A minibinder for a phage tail protein from Streptomyces: side-chain changes at the interface

Target, a phage tail protein from Streptomyces (possibly one domain of it): MATQTQAPVQPGSENKLYILQQGIVEDAPGGVPAHLSFGILSTVPGPVNPGDITFTLKAPTGFVFTGWLSWAYHDVNTLQAKGNLETTQGTLGDGGRTLTFTHNPYLSTNQECIGYGAQVTAVDGATPGRYTDGQLKVGAANPIKLKGRVLDPDED
Starting minibinder: GKRYDDFSEDIFPNFLVYAFDPDDPEEVPEFAELLRNLFSNLTPEQLKEIIENLEKRYKKVGDDDGPEYQPVLDLLKEVLKEKEQ

A model of the two together, with the target as the first chain:
């Protein structure tokens, strides 16, 4: 029985695609950029072809997107990449607080998943702390929280 | 400018393992339910391979990161046991 906590990314894809996210992204101002990650998986053995889906991300407070994002297919069992990593730029909005892109999360089998990563940086002067006001929206699915922790650059 | 190679190796292998925020207990049951639904559609052989690969990653990252892997490992093993009954 499918969970009732995740709406389908597109009508007709009910109970076939799941969205999973990294729990919390961490970075310090002035540090190496981090990436905000999530995955799309299939529960059915055969093809799921939703077509182009709009992905809209809002960064948690203290973070901005750089515009760069990437994705690759992975073998679900080994977690290793299968084929080429794709890298591109999405459309930034709201001073870098939002990132929008389009992609077809096509999965020909449930032996593969798609991992996505959007590059973020902690904003100079951001107050250290935990922020839970980010958002991931994949097509028609209900939004999922995106979370960040701004690290204190002065702590060990 | 920023490239895949600058940040890519941690994006893709970890999203199944780090799918939840241990500091937000309200989301732990939700992610556990989603992962259980996914894992229940896999064969015992697939589940065993995922478990082996996660255990190898756990050993590589050491004790400081081990607790973060444990809830997913526990869930995978629980589902495997149910399927092998």
């Amino acid at each position: 029985m499918a969970t009732q906590t995740q709406a389908p990314v597109q009508p007709g894809s009910e109970n076939k695609l799941y969205i999973l996210q990294q729990g919390i992204v961490e970075d310090a101002p002035g540090g190496v950029p981090a990436h905000l990650s999530f995955g799309i998986l299939s529960t059915v053995p055969g093809p799921v072809n939703p077509g182009d889906i709009t992905f809209t991300l809002k960064a948690p407070t203290g973070f901005v997107f750089t515009g760069w994002l990437s994705w690759a297919y992975h073998d679900v069992n080994t977690l290793q990449a299968k084929g080429n990593l794709e890298t591109t730029q999405g459309t930034l909005g709201d001073g870098g607080r939002t990132l929008t892109f389009t992609h077809n999360p096509y999965l020909s089998t449930n032996q593969e998943c798609i991992g996505y990563g959007a590059q973020v940086t902690a904003v100079d002067g951001a107050t250290p702390g935990r922020y839970t006001d980010g958002q991931l929206k994949v097509g028609a699915a209900n939004p999922i929280k995106l979370k960040g922790r701004v690290l204190d650059p002065d702590e060990d | 400018g920023k490239r895949y190679d600058d940040f890519s190796e941690d994006i893709f292998p970890n999203f199944l393992v780090y799918a939840f925020d241990p500091d937000d207990p309200e989301e732990v049951p939700e992610f556990a339910e989603l992962l259980r639904n996914l894992f229940s559609n896999l064969t015992p052989e697939q589940l065993k391979e995922i478990i082996e690969n996660l255990e190898k990653r756990y050993k590589k990252v050491g004790d400081d990161d081990g607790p973060e892997y444990q809830p997913v490992l526990d869930l995978l093993k629980e589902v495997l046991k149910e399927k092998e009954q």

The binder lay across a mixed surface of the target. Strand residues such as L20, F38, G39 and L41 gave it a largely nonpolar floor. To one side stood a basic cluster, R130, K147 and R149. Along another edge ran a loop containing V76, N77 and T78. In the starting pose, binder F15, F31, L34, L35 and L38 covered the nonpolar floor, while binder D21, D23, D24 and E27 formed salt bridges with the basic cluster. Helix 3 of the binder sat over the loop, with Q46, E49, I50 and N53 all touching target N77. Every structure and every outcome below was computed by a model, and none has been tested in the laboratory.

1. The first mutant carried L42Y, in the loop between binder helices 2 and 3. It was predicted to bind far more tightly than the starting design and became the incumbent. L42 had made no steady contact with the target, whereas Y42 packed against target V76. The larger aromatic side chain probably gave this loop a nonpolar hold that leucine had not. The pose also shifted: binder L38 gained target Y18 and binder F12 gained target L41, while binder Q46 lost its hydrogen bond to target Q111.

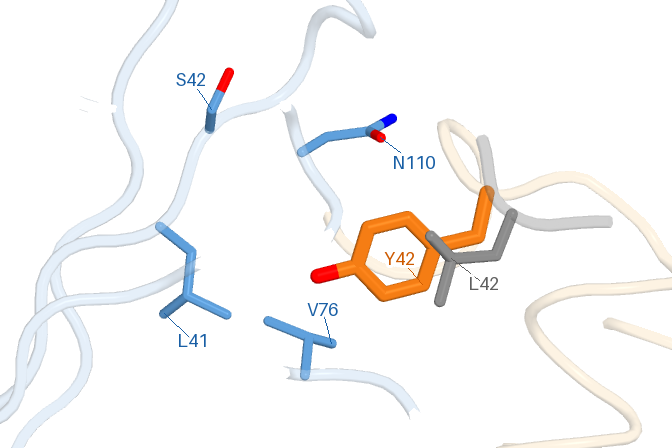
Close-up of L42Y near target L41, S42, V76 and N110, with the old side chain in gray, the new one in orange and the target's residues in blue. Here and below, any dashes link polar atoms that lie close in one sampled model; the discussion ignores those that don't recur across predictions.

2. The next mutant combined R3I/F15K/N53A, in helix 1, the loop after it and helix 3. The modelled interface deteriorated severely, and the incumbent stayed. R3 had touched nothing steadily. F15 had packed on target L20, S37, F38, G39 and G115, and N53 had hydrogen-bonded to the backbone of target N77 while packing on T78 and L79. The model could not place the mutant reliably, so there are no new contacts to compare. A charged lysine is a poor match for the nonpolar surface under F15, which may have contributed, but the three changes cannot be separated.

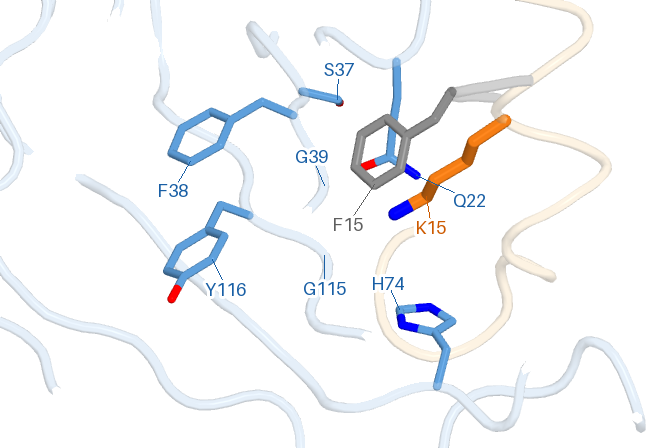
Close-up of F15K, with target Q22, S37, F38, G39, H74, G115 and Y116 drawn.

3. F15Y/L34I/L38G changed one loop residue and two in helix 2. This mutant underperformed the incumbent in silico by a wide margin and was dropped. Y15 gave up the old F15 contacts for target Q22, L41 and C113. I34 kept target Y18 and L20 but lost Q6. G38 only grazed target Y18, S42 and T43, where L38 had packed on Y18 and L41. Glycine has no side chain to cover a nonpolar surface, so L38G is a plausible contributor, though the shared result does not single it out. The pose moved too, and binder F7 lost target Y116 and G117.

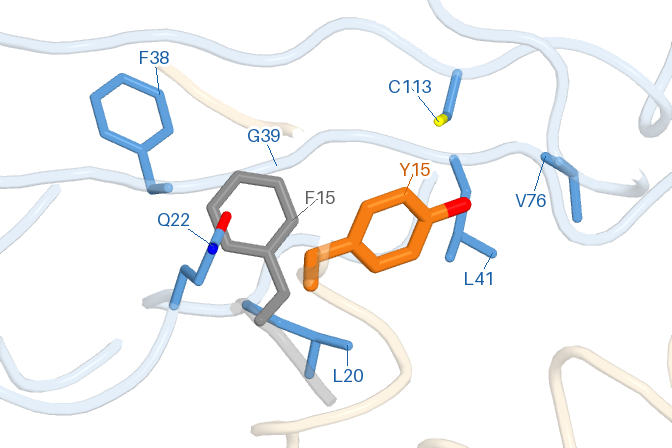
Close-up of F15Y, with target L20, Q22, F38, G39, L41, V76 and C113 drawn.

4. E49I, in helix 3, was predicted to weaken binding, and the incumbent was kept. Both side chains packed on target N77, so the contact itself survived. Nearby, binder Q46 stopped packing on N77 but regained a hydrogen bond to target Q111. Isoleucine offers nothing polar to an asparagine, which may be why the exchange did not pay.

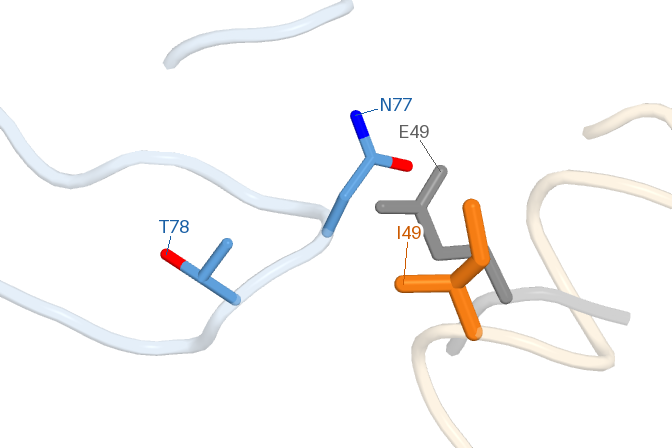
Close-up of E49I beside target N77 and T78.

5. D6P, in helix 1, was less likely to bind, by the model, and was not carried forward. Neither D6 nor P6 made a steady contact, so nothing at the position itself accounts for the result. The pose did shift: binder F7 lost target Y116 and G117, and I11 exchanged target G115 for H35, while F12 picked up S70 and W71. Proline fits poorly within a helix, and that may have disturbed the neighboring contacts.

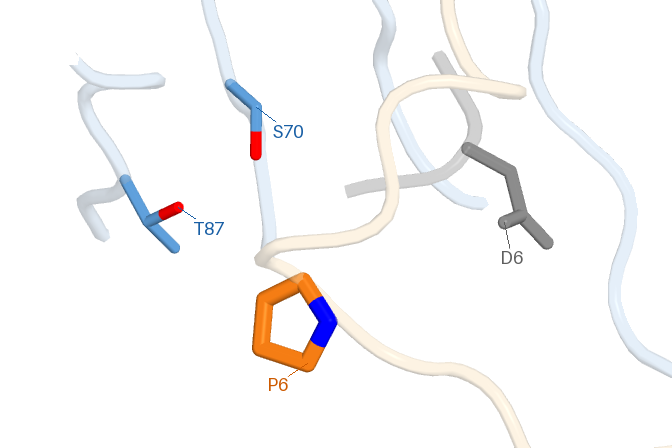
Close-up of D6P, with the old binder laid onto the new pose and target S70 and T87 drawn.

6. L16M/D24L/L34N spanned the long loop and helix 2. The modelled interface was essentially unchanged, so the incumbent stayed. The contacts, however, changed a good deal. D24 had bridged target R130 and K147, while L24 merely packed on R130. L34 had packed on target Q6, Y18 and L20, while N34 scarcely met Y18. Position 16 made only a glancing contact before and after. Binder D23 gained a backbone hydrogen bond to target R130, but binder Y18 lost its backbone pairing with target G23. These losses would suggest a weaker interface, and the contacts do not explain why the prediction held level.

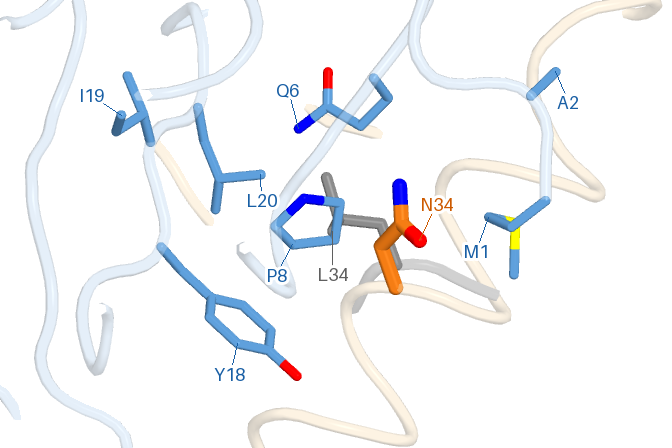
Close-up of L34N, with target M1, A2, Q6, P8, Y18, I19 and L20 drawn.

7. L35Y/Q46N/E49N placed one change in helix 2 and two in helix 3. This mutant was predicted to bind more tightly, and all three changes were carried into a new incumbent. Y35 still packed on target L20, as L35 had. Q46 had bonded to target N77 and to the backbone of N110, whereas N46 bonded to N77 and Q111. E49 had only packed on N77, while N49 both packed there and formed a hydrogen bond. Small, neutral, polar side chains seem to suit this asparagine-bearing loop, although the share owed to each change is unknown.

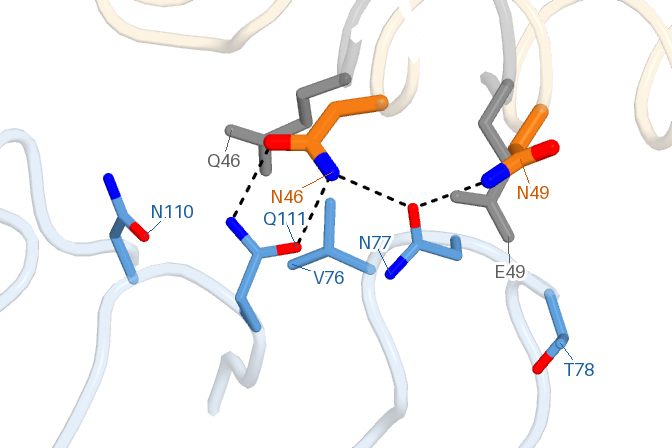
Close-up of Q46N and E49N, with target V76, N77, T78, N110 and Q111 drawn.

8. E27V/F31S/N46H touched helix 2 twice and helix 3 once. The model predicted far weaker binding, and the incumbent was retained. E27 had formed salt bridges with target K145 and K147, F31 had only brushed Q21, and N46 had hydrogen-bonded to N77 and Q111. No dependable pose emerged for the mutant, so its contacts are unknown. Valine cannot replace a negative charge facing two lysines, which is one likely factor among three changes.

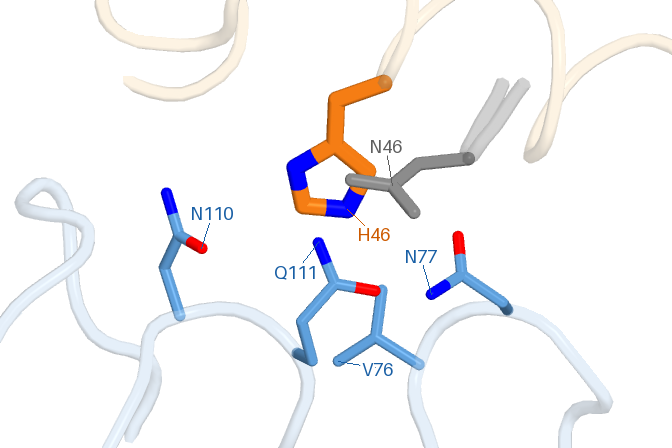
Close-up of N46H, with target V76, N77, N110 and Q111 drawn.

9. D21A, in the long loop, was predicted to weaken binding on its own, and D21 was kept. The aspartate had bridged target R130 and K147, while A21 made no steady contact. The simplest inference is that the lost negative charge mattered beside these basic residues. Elsewhere, binder P13 gained target L79 and D23 gained I24, but S8 lost L85 and L34 lost L20.

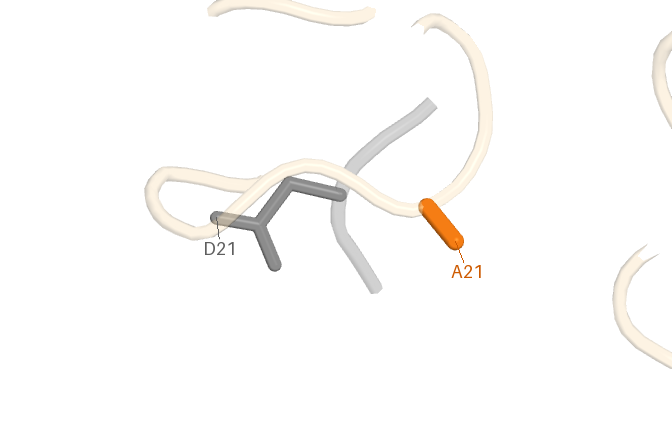
Close-up of D21A, with the old binder laid onto the new pose and no target residue near enough to be drawn.

10. F31R, in helix 2, outperformed the incumbent in silico and replaced it. F31 had barely met target Q21. R31 formed hydrogen bonds to both the side chain and the backbone of Q21, a sensible gain for a polar side chain beside a polar residue. There were also new backbone hydrogen bonds, from binder F15 to target S37 and from binder A19 to target G23. In exchange, binder I11 traded target H74 and G115 for H35, and F12 lost V76.

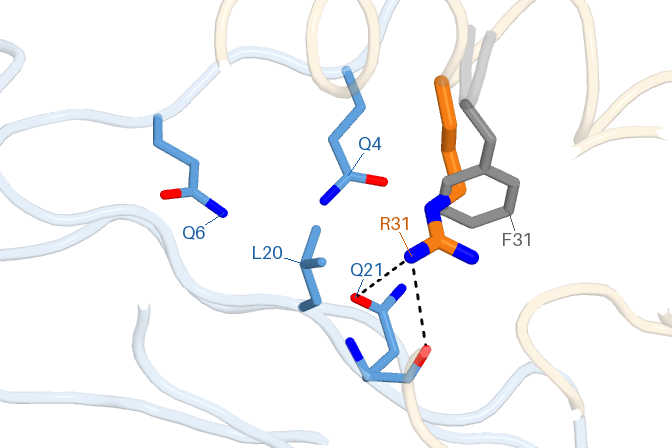
Close-up of F31R, with target Q4, Q6, L20 and Q21 drawn.

11. F15L tested the loop phenylalanine alone. The mutant was predicted to bind about as well as the incumbent, which therefore stayed. F15 had packed on target L20, Q21, F38, G39 and G115, with a backbone hydrogen bond to S37. L15 packed on Q22, S37 and F38. Leucine is smaller but still nonpolar, which may be enough here. The pose shifted, and binder F12 gained target L41 while I11 exchanged H35 for G115 and Y116.

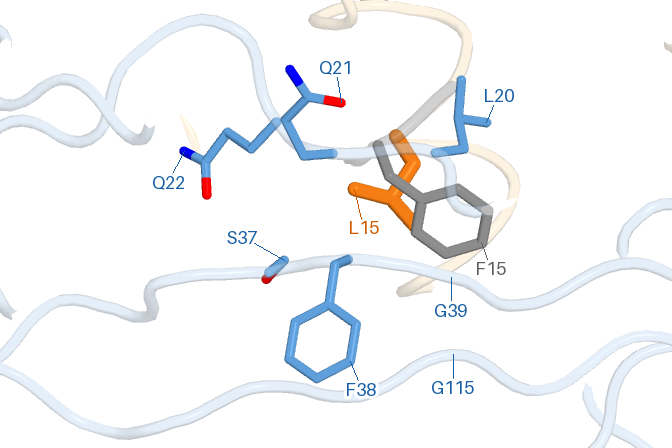
Close-up of F15L, with target L20, Q21, Q22, S37, F38, G39 and G115 drawn.

12. Y18A/L38I/I50L combined a loop change with one each in helices 2 and 3. The modelled interface deteriorated sharply, and none of the three was adopted. Binder Y18 had paired backbone to backbone with target G23, while A18 packed on Q22 instead. I38 kept target Y18 and L41 but lost L20. I50 had packed on V76, whereas L50 made only light contact with V76, N77 and L79. Binder A19 also lost its backbone bond to G23. Even conservative nonpolar swaps altered the packing, but the damage cannot be assigned to any one change.

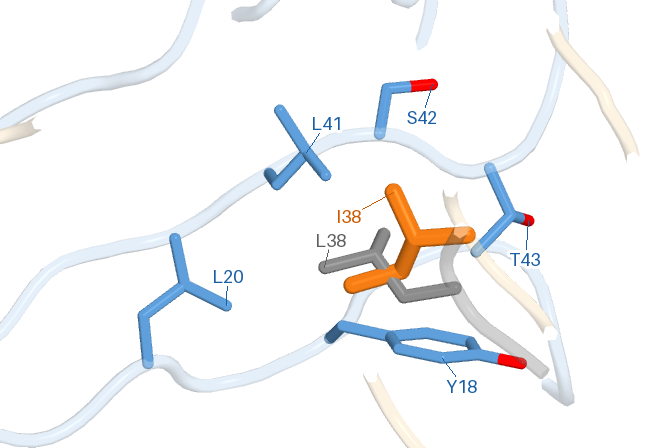
Close-up of L38I, with target Y18, L20, L41, S42 and T43 drawn.

13. P13A, early in the long loop, was predicted to bind more weakly, so P13 remained. P13 had packed on target H74, and A13 packed on L79 instead. Binder F12 gained target V76, L79 and C113, yet I11 lost H35, N14 lost Q22 and F15 lost its backbone bond to S37. Alanine is smaller than proline, and the loop may have settled less favorably around it.

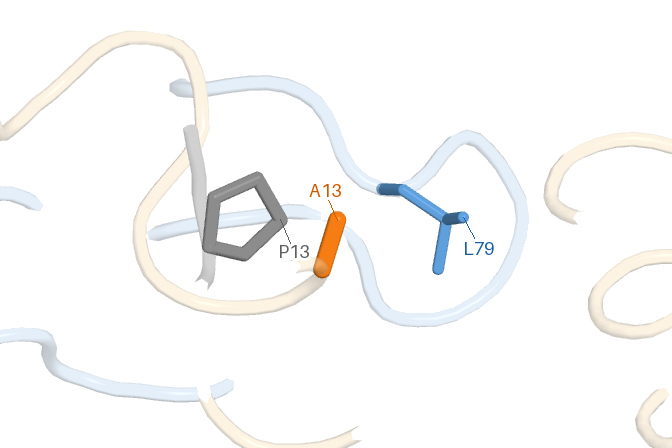
Close-up of P13A, with the old binder laid onto the new pose and target L79 drawn.

14. E30K reversed a charge in helix 2. It was less likely to bind, by the model, and the incumbent was unchanged. E30 had no steady contact, and K30 only skimmed target Q4. Binder I11 lost target H35, A19 lost its backbone bond to G23, and Y42 lost N110, against one gain, F12 on L79. The contacts at position 30 do not explain the decline.

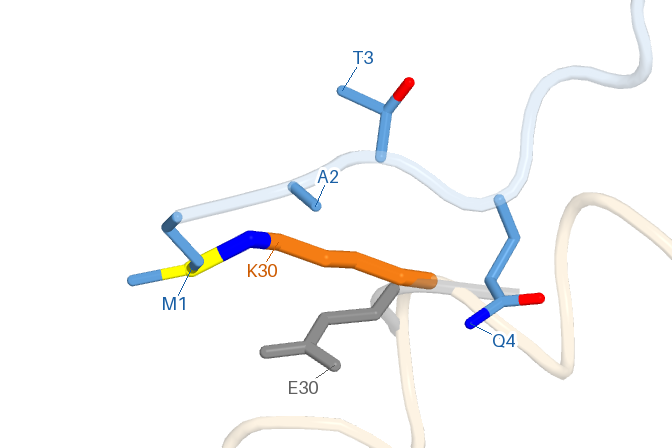
Close-up of E30K, with target M1, A2, T3 and Q4 drawn.

15. E33L, also in helix 2, underperformed the incumbent in silico and was set aside. E33 had lightly touched target T3, while L33 packed on Q4. A nonpolar side chain against a polar glutamine is probably a poor trade. Binder D24 gained a salt bridge with target R130, but N14 lost Q22, L38 lost L20 and R57 lost its hydrogen bond to the backbone of L79.

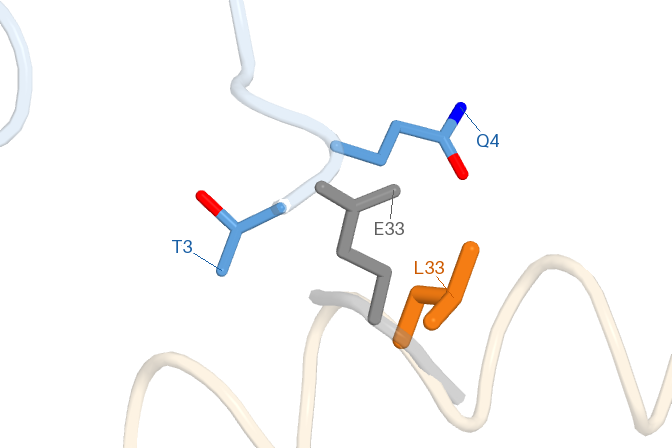
Close-up of E33L, with target T3 and Q4 drawn.

16. Y42H returned to the loop between helices 2 and 3. It was predicted to weaken binding greatly, so Y42 stayed. Y42 had packed on target V76 and N110, while H42 kept only V76. Histidine is smaller and more polar than tyrosine, which may make it a weaker partner for this spot. The pose shifted as well, with binder N49 losing its hydrogen bond to target N77 and L38 losing L20.

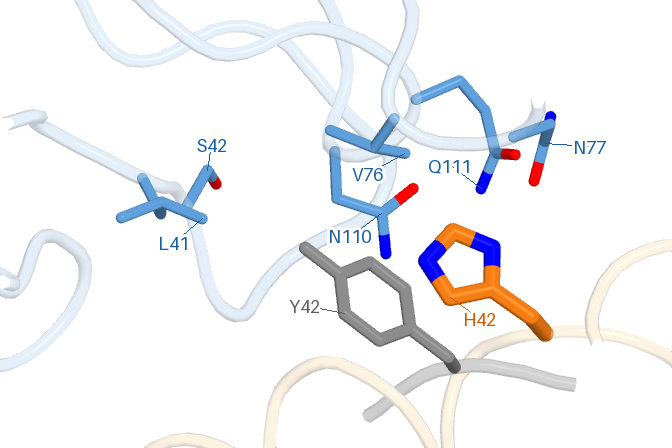
Close-up of Y42H, with target L41, S42, V76, N77, N110 and Q111 drawn.

The overall best was the incumbent set by F31R, which carried L42Y, L35Y/Q46N/E49N and F31R together. It was predicted to bind far more tightly than the starting design, with a confidently modelled interface.

Best minibinder: GKRYDDFSEDIFPNFLVYAFDPDDPEEVPERAELYRNLFSNYTPENLKNIIENLEKRYKKVGDDDGPEYQPVLDLLKEVLKEKEQ

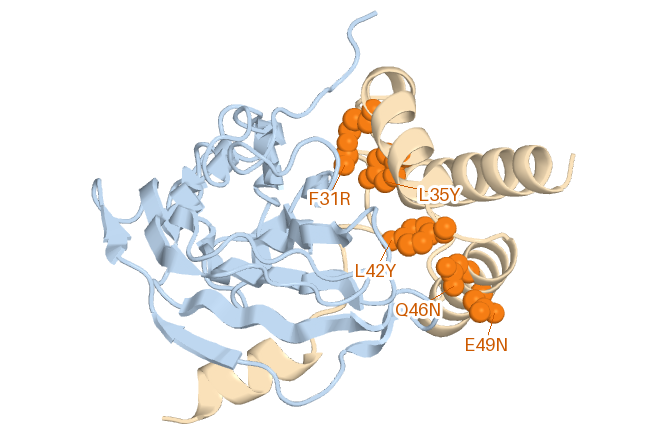
The whole final complex, with the target in pale blue, the binder in pale orange and the side chains that differ from the start as orange spheres.

For this target, the predictions favor a binder that matches three kinds of surface. Over the nonpolar floor, position 15 wants a nonpolar side chain: phenylalanine and leucine fared alike, while lysine and tyrosine appeared only in mutants that failed alongside other changes. L34 and L38 belong to the same contact, with less certainty. L34N was tolerated in one combination, and L38G and L38I were never tested alone.

Facing the basic cluster, the predictions favor acidic side chains. D21 has the clearest support, because its loss alone weakened the modelled interface. E27 probably helps in the same way, but it was changed only in company. D24 looks less critical, since its replacement came in a mutant that held level.

Along the loop around target N77, asparagine at positions 46 and 49 is favored as a pair, and isoleucine at 49 is best avoided. N53 bonds to the N77 backbone and is worth keeping, though its own weight is unproven. Position 42 should stay tyrosine, as both leucine and histidine were predicted to be much worse there. At position 31, arginine is favored over phenylalanine for its bonds to target Q21.

Finally, the predictions advise against proline at position 6, alanine at 13, lysine at 30 and leucine at 33. Some of these residues barely touch the target, yet changing them still cost predicted affinity, so a position without contacts should not be assumed free to vary.